An antibody that approaches the edge of a β-sheet has to satisfy exposed backbone groups while accommodating the side chains around them. On this DUF4286 domain-containing protein from an Acidobacteriota bacterium, those neighbors included acids, bases and oily groups on strands, loops and a helix.

Target sequence: MLVYEVTVCLQYADEEAFRGFMTEAHIPDIVATGCFDQVSFQRLGEKHFRTQYQALHQEDLDRYLTQHAPQFREDFLKHFPGETEVERQVWTIEQSWS

Starting antibody Fv: VH: QVQLVQSGAEVKKPGSSVKVSCKASGGTSSAPVISWVRQAPGQGLEWMGWIYTKGGITNYAQKFQGRVIITADESSNTAYMELNSLKSEDTAVYYCAKSLAYDYDGDELRPTLVFAIWGQGTMVTVSS VL: DIVLTQTPLSLPVSLGDQASISCRSSQSLLDSYGFNVLHWYLQKPGQSPKLLIYKASYRFSGVPDRFSGSGSGTDFTLKISRVEAEDLGVYFCSQDLSTSSVTFGAGTKLELK

Structure prediction before any mutation:
Amino acid sequence: MLVYEVTVCLQYADEEAFRGFMTEAHIPDIVATGCFDQVSFQRLGEKHFRTQYQALHQEDLDRYLTQHAPQFREDFLKHFPGETEVERQVWTIEQSWS
Amino acid sequence: QVQLVQSGAEVKKPGSSVKVSCKASGGTSSAPVISWVRQAPGQGLEWMGWIYTKGGITNYAQKFQGRVIITADESSNTAYMELNSLKSEDTAVYYCAKSLAYDYDGDELRPTLVFAIWGQGTMVTVSS
Amino acid sequence: DIVLTQTPLSLPVSLGDQASISCRSSQSLLDSYGFNVLHWYLQKPGQSPKLLIYKASYRFSGVPDRFSGSGSGTDFTLKISRVEAEDLGVYFCSQDLSTSSVTFGAGTKLELK
């Protein structure tokens, strides 16, 4: 299992507009691709957000990154055209407990 | 509010080197992408290069390739610009500037080289 | 490198006038996302430059609405609807189409008649 992690720091963008876009359009549309089995949207204090997309298999993440991610990145940039600092990482889940 | 504070003015001889510092301070003190821009007296602006301070990724203007070295110390939130083999035409005010935005995917860094915050400038005079 | 040509180099005005400054690029500044990556700065005497407009038409935070940017491709305009004393100085356009080559126009000095 893998986690595709996207961290967004807002600089000058409207935080309420960002939250609305992410929760009402962007993340739901990404979930609809079927590439991820769990998704969480998290906040670290003011204007600092993280979305973690869990993929069951490497193939699911690869399909997202090649077939869907370019369009979602373009759509994001058109809504926030230079007001965000974005970092992406991929984590391999070594073990989970429940 | 992030502020960029630069080191003081310097007078240098031709053939020597100068190293200018740029410290990010105030608020949360973050300036992940820093550019260096210079302005000769009565002249326009000239971009020299940028650094991604979190990983040391750099990119230099072709004119300064081989003469400029841009570095950063992440622990002190300080970027540095070193210019070697100084000539009289290098007499200028040197600015550091924070980029408006960036996108980093762990492999490719795409800065938006639009300068939202500028340091106060550092005058470097090259004379014999 | 992409050459930016500003006109006029000097623009004498009276306070309250409308002012218009042109920046022409040697090649299209339209990026792959459909943005025109042309930006405007003001440098007042004795100060560092300050960002006014980015990506042709987006006003930076805190910039008065009397400043507006327009244009696409190779031809861009900065307009000031009513010039105030604090608007005097040198205006620069800039482009960042490539992350390895940022260039600036030579500047337009906005000054009193």

Every structure and outcome here was computed, so each describes modelled binding rather than a measurement. H: and L: mark the antibody's heavy and light chains, each numbered sequentially, and target residues have no prefix. The template was the best design at any given point, initially the starting Fv.

Trial 1 combined L:F35S in CDR-L1 with L:F60D in CDR-L2. L:F35 had rested against L77, K78 and P81, and L:F60 against Y12. Predicted binding was weaker. The aspartate hydrogen-bonded to Y12, but the serine only grazed P81, so lost nonpolar contact there may have outweighed the gains.

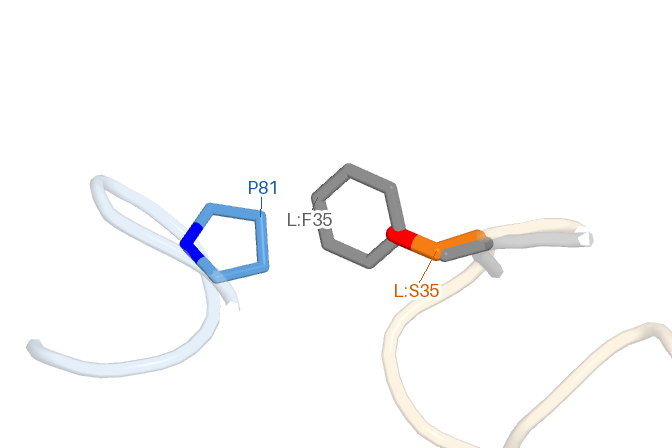
L:F35S near P81, with the old side chain gray, the new one orange and target residues blue. Here and below, any dashes link polar atoms that lie close in one sampled model; the description keeps to bonds found in a majority of the models.

Trial 2 changed CDR-H3 with H:D103S and H:G106F. The aspartate had touched V86 and formed a salt bridge with R88, which the glycine merely brushed. Predicted affinity was about the same, and the template stayed. The phenylalanine reached Y4, L65, R88, Q89 and V90, while H:D105 paired with R73 and R88. These gains perhaps offset the bridge that serine could not make.

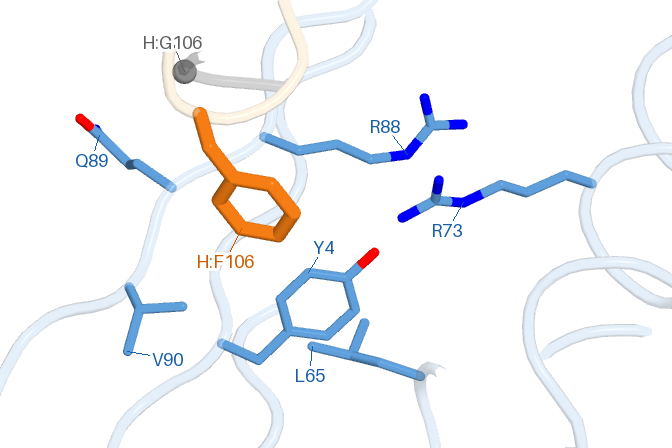
H:G106F with Y4, L65, R73, R88, Q89 and V90.

Trial 3 introduced H:P32L in CDR-H1, H:Y102V in CDR-H3 and L:F60L. H:P32 had touched E85, and L:F60 had touched Y12. H:Y102 had lain over E85 and E87, hydrogen-bonding to E87 and, backbone to backbone, to V86. The variant was a far poorer predicted binder and could not be placed reliably. Valine may have covered too little of the strand, though any of the changes could have contributed.

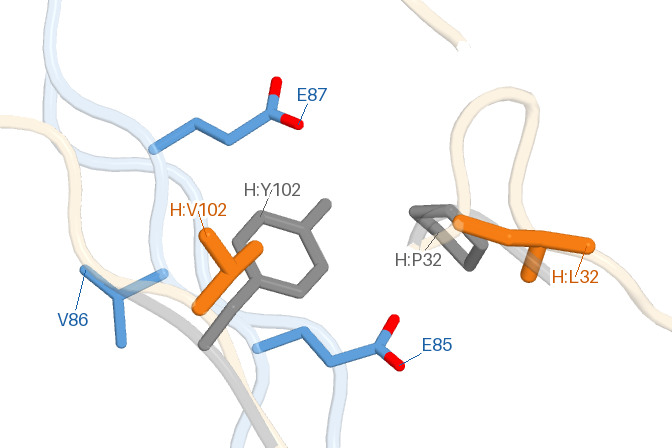
H:Y102V and H:P32L beside E85, V86 and E87.

Trial 4 made H:Y102N, H:D103H and L:F60M, replacing the ring over E85 and E87, the partner of R88 and a contact with Y12. Predicted affinity fell steeply, and the binding geometry was uncertain. Removing a ring and a charge from neighboring positions plausibly loosened the hold of CDR-H3.

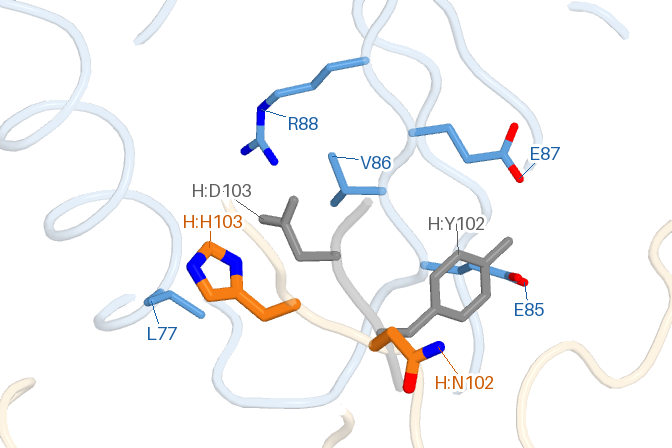
H:Y102N and H:D103H with L77 and E85 through R88.

Trial 5 paired L:Y33F in CDR-L1 with L:Y54A in the framework. L:Y33 had leaned on the helix at E74 and L77, while L:Y54 had contacted and hydrogen-bonded to E83. The modelled interface deteriorated sharply, leaving no dependable arrangement. The alanine was the likelier cause, since it removed both a ring and a hydrogen bond donor.

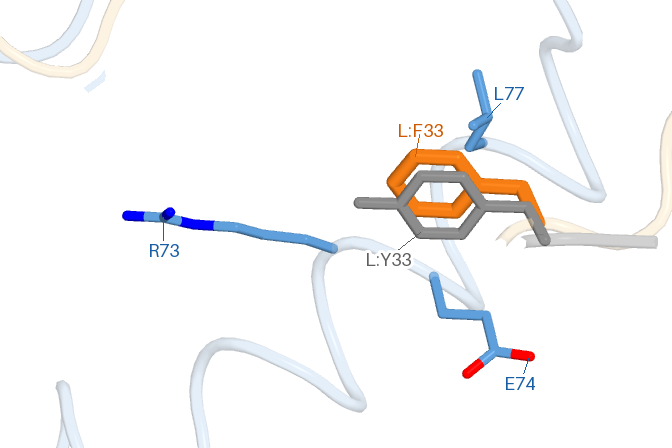
L:Y33F near R73, E74 and L77.

Trial 6 tested H:D103E and H:A116P, both in CDR-H3. The aspartate had engaged V86 and R88, and the alanine had skimmed Y12. Predicted binding was essentially unchanged, so neither was kept. Glutamate preserved the R88 salt bridge and proline settled against Y12, suggesting that either acid could serve here.

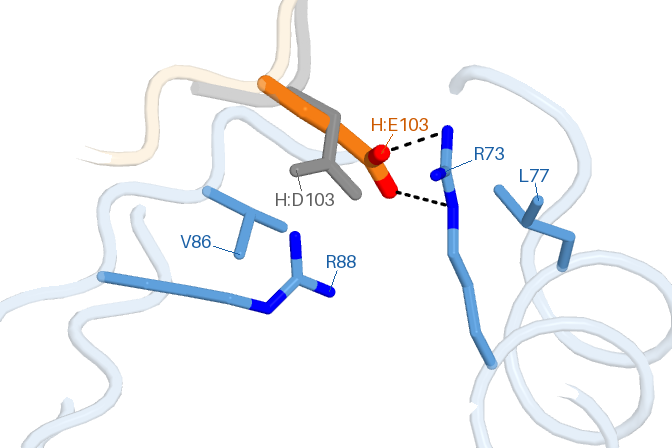
H:D103E with R73, L77, V86 and R88.

Trial 7 brought together H:K98Y in CDR-H3, L:F35Y and L:F60N. The lysine had hydrogen-bonded to Q11 and paired with E85, while L:F35 had covered L77, K78 and P81, and L:F60 had met Y12. The combination was expected to hurt badly and gave no trustworthy complex. Losing the positive charge beside E85 was one possible reason.

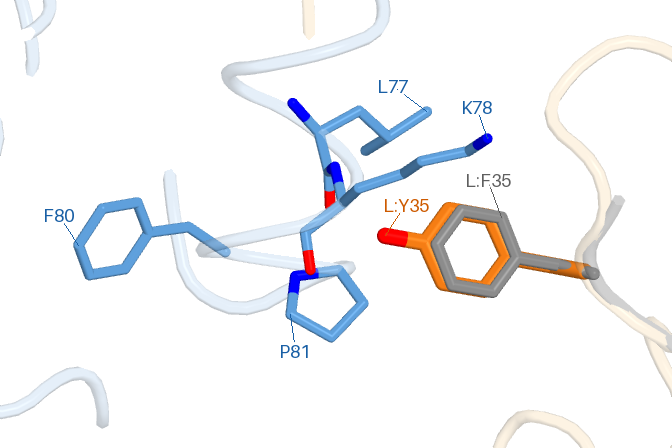
L:F35Y among L77, K78, F80 and P81.

Trial 8 made H:Y102S and H:Y104W. H:Y102 had covered E85 and E87, and the backbone of H:Y104 had bonded to that of V86 and R88. Predicted affinity decreased. Both new residues made backbone hydrogen bonds, and tryptophan touched E87, but serine lost the tyrosine's side-chain contacts. Backbone pairing apparently did not make up for them.

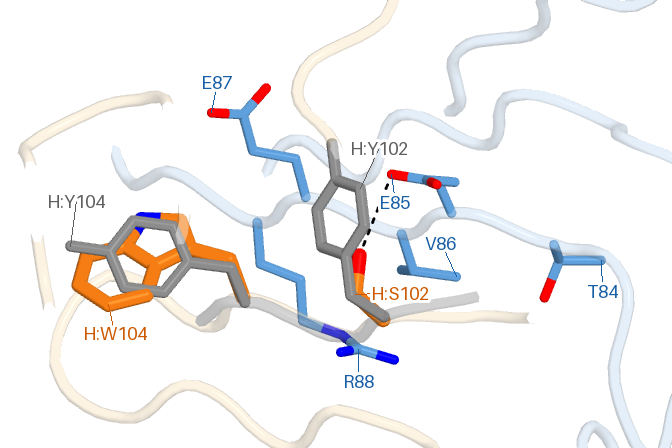
H:Y102S and H:Y104W along T84 through R88.

Trial 9 combined H:A101P and H:Y104H in CDR-H3 with L:Y58N in CDR-L2. The old residues had, respectively, touched G82, paired with the backbone of V86 and R88, and rested on P81. Predicted binding was much weaker, with the antibody's position unresolved. Proline could have distorted the loop, or asparagine could have left P81 poorly covered.

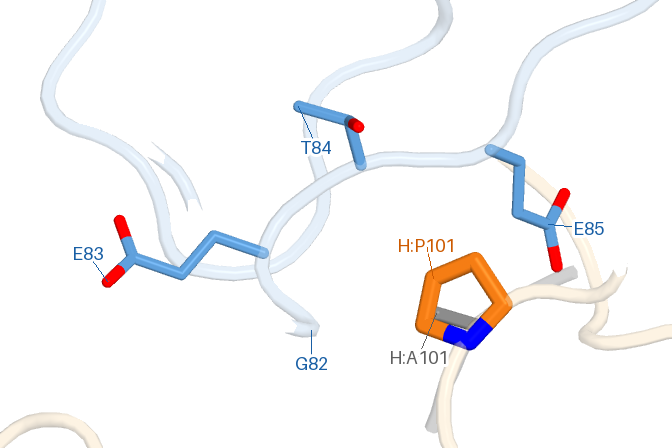
H:A101P beside G82 through E85.

Trial 10 tried H:D103F and L:Y33D, at the residues that had engaged V86 and R88, and E74 and L77, respectively. This was a poorer predicted binder. L:D33 formed a salt bridge with R73 and still touched L77, whereas H:F103 lay against V86 and R88 without a charge. The new ion pair may not have compensated for the lost one.

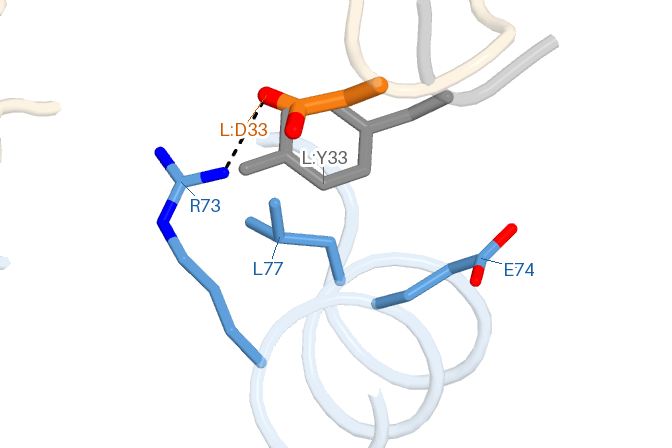
L:Y33D with R73, E74 and L77.

Trial 11 introduced H:K54H in CDR-H2 and L:Y33K. H:K54 had formed a salt bridge with E87, and L:Y33 had contacted E74 and L77. Predicted affinity dropped greatly. The antibody shifted, both new residues made only glancing contact, and L:F35 left P81. Histidine, shorter and mostly neutral, was probably an inadequate partner for E87, and the new lysine may have been unwelcome near R73.

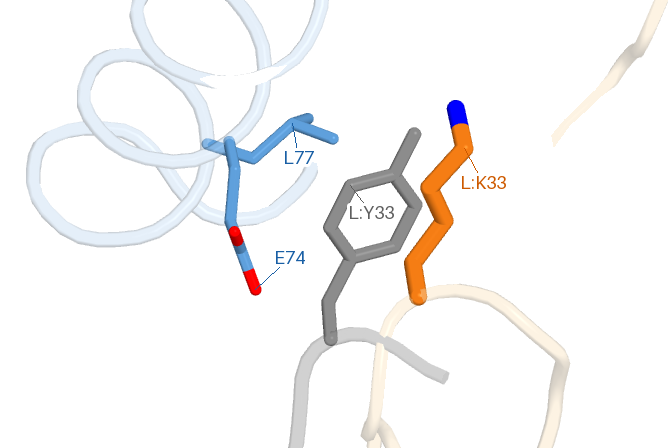
L:Y33K near E74 and L77.

Trial 12 made H:S30R in CDR-H1 and L:Y33V. The serine had no lasting target contact, while the tyrosine had lain against E74 and L77. The modelled interface improved, and this design became the template. Arginine reached H48, valine kept the helix contacts, and H:S29 hydrogen-bonded to E85 as H:P32 lost touch with it. The benefit may have come from CDR-H1 settling differently, though neither change was tested alone.

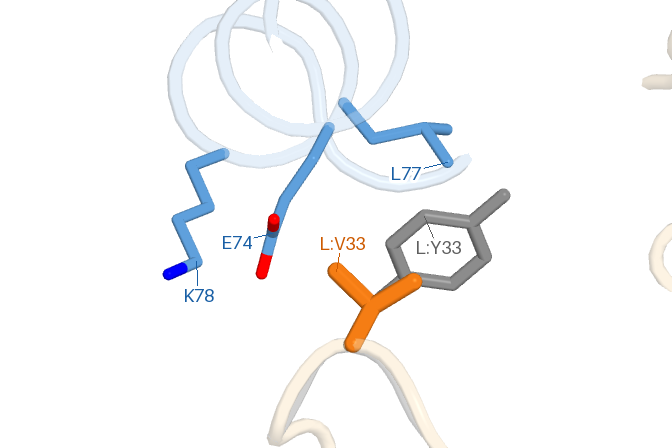
L:Y33V with E74, L77 and K78.

Trial 13 tested H:Y52D in CDR-H2 and L:Y54E. In the starting design, these tyrosines had hydrogen-bonded to E87 and E83, respectively. Predicted binding was far weaker, and no convincing placement emerged. Each change put an acid beside a target acid, making repulsion a likely explanation.

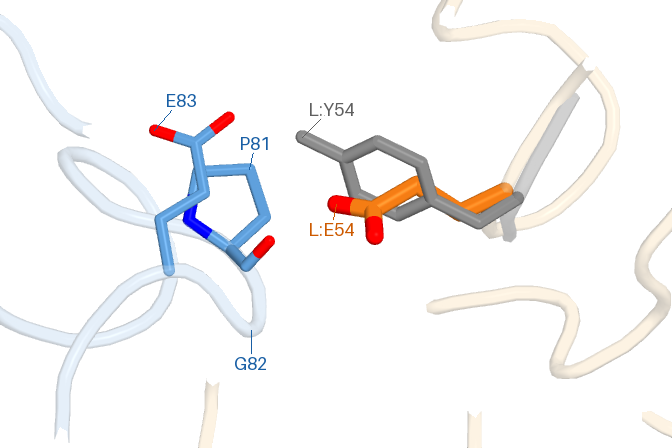
L:Y54E near P81, G82 and E83.

Trial 14 altered CDR-H3 with H:D103E, H:T112D and H:A116G. In the template, H:D103 had paired with R88, H:T112 had no consistent partner, and H:A116 had touched Y12. Predicted affinity decreased drastically, and the complex was ill defined. Because H:D103E had been tolerated earlier, suspicion fell on the added negative charge or the flexible glycine.

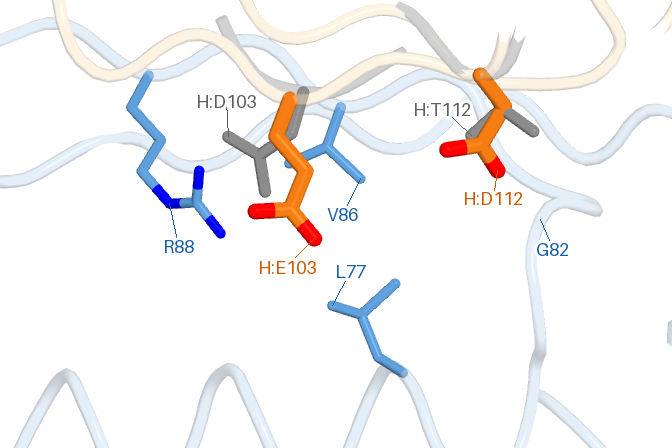
H:D103E and H:T112D with L77, G82, V86 and R88.

Trial 15 paired H:D103E with H:T112K, again replacing the partner of R88 and a threonine without steady contact. Predicted binding held about level, and the template was retained. Glutamate bridged to both R73 and R88, while lysine found no partner. The gain may have been cancelled as H:R110 approached the like-charged R88 and hydrogen bonds to E85 and T84 disappeared.

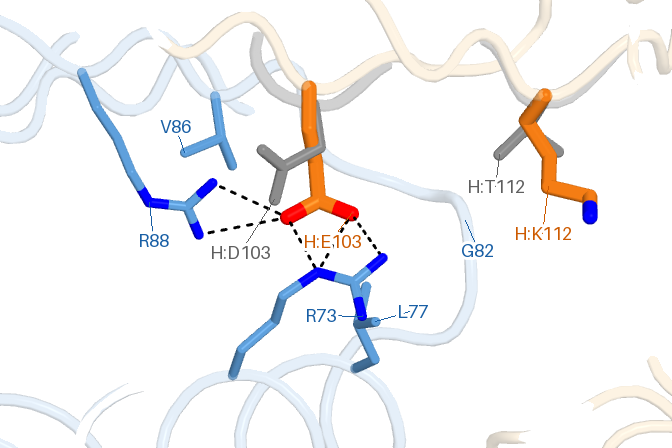
H:D103E and H:T112K with R73, L77, G82, V86 and R88.

Trial 16 combined H:Y102W, H:D103E and L:V33D. The tyrosine had contacted E85 and E87 and paired with the backbone of T84 and V86. The aspartate had bridged to R88, and the valine had touched E74 and L77. Predicted binding was stronger, and all the changes entered the template. Tryptophan kept the backbone pairing, spread across E85 through E87 and hydrogen-bonded to E85, although H:Y52 lost its bond to E87. H:E103 engaged R73 and R88, and L:D33 also paired with R73. Broader coverage and better charge matching probably worked together, but the credit could not be divided.

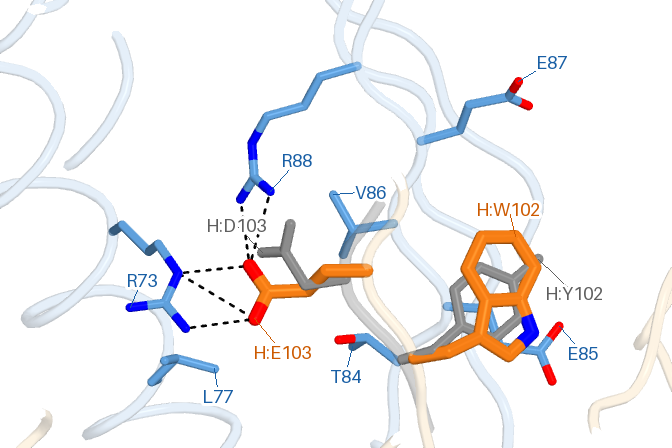
H:Y102W and H:D103E with R73, L77 and T84 through R88.

Trial 17 made H:R30K and L:F60G, whose predecessors had rested on H48 and Y12. Predicted affinity increased, and both were adopted. The new residues hardly reached those partners, but L:L51 met Y12, H:A101 met T84 and L:D33 touched L77. Removing the ring may have let the surfaces settle closer, although the contacts did not clearly explain the gain.

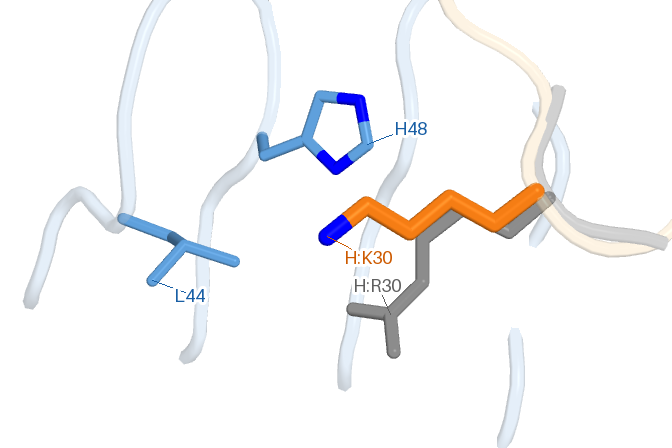
H:R30K near L44 and H48.

That design was the best overall, a far better predicted binder than the start, with a confidently modelled interface. It carried H:S30K, H:Y102W, H:D103E, L:Y33D and L:F60G.

Final antibody Fv: VH: QVQLVQSGAEVKKPGSSVKVSCKASGGTSKAPVISWVRQAPGQGLEWMGWIYTKGGITNYAQKFQGRVIITADESSNTAYMELNSLKSEDTAVYYCAKSLAWEYDGDELRPTLVFAIWGQGTMVTVSS VL: DIVLTQTPLSLPVSLGDQASISCRSSQSLLDSDGFNVLHWYLQKPGQSPKLLIYKASYRGSGVPDRFSGSGSGTDFTLKISRVEAEDLGVYFCSQDLSTSSVTFGAGTKLELK

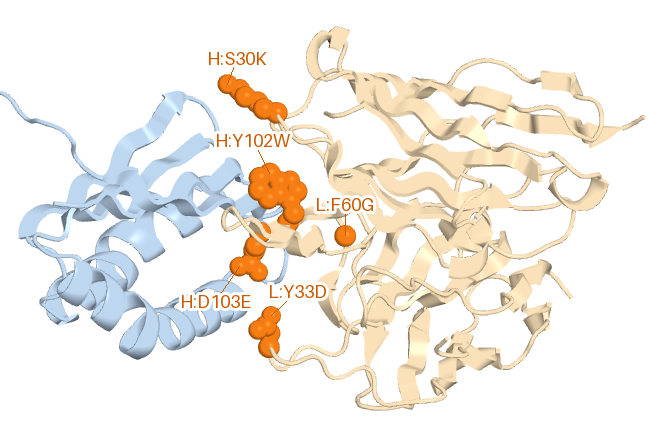
The final complex, with the target pale blue, the antibody pale orange and side chains that differ from the start as orange spheres.

For this target, the predictions favored a CDR-H3 paired with the backbone of V86 and R88 through H:102 and H:104, with a large aromatic at H:102 covering E85 through E87. They favored acids at H:103 and L:33 facing the R73 and R88 patch, and lysines at H:54 and H:98 facing E87 and E85. Rings at L:35 and L:58 covered P81, and tyrosine at L:54 donated a hydrogen bond to E83. Y12 had nonpolar partners in H:L100 and L:L51 and did not need a ring at L:60. Since changes always came in groups, the cautions were provisional: avoid small side chains at H:102 and L:35, acids facing E83 or E87, a base at L:33, and loss of the lysine salt bridges.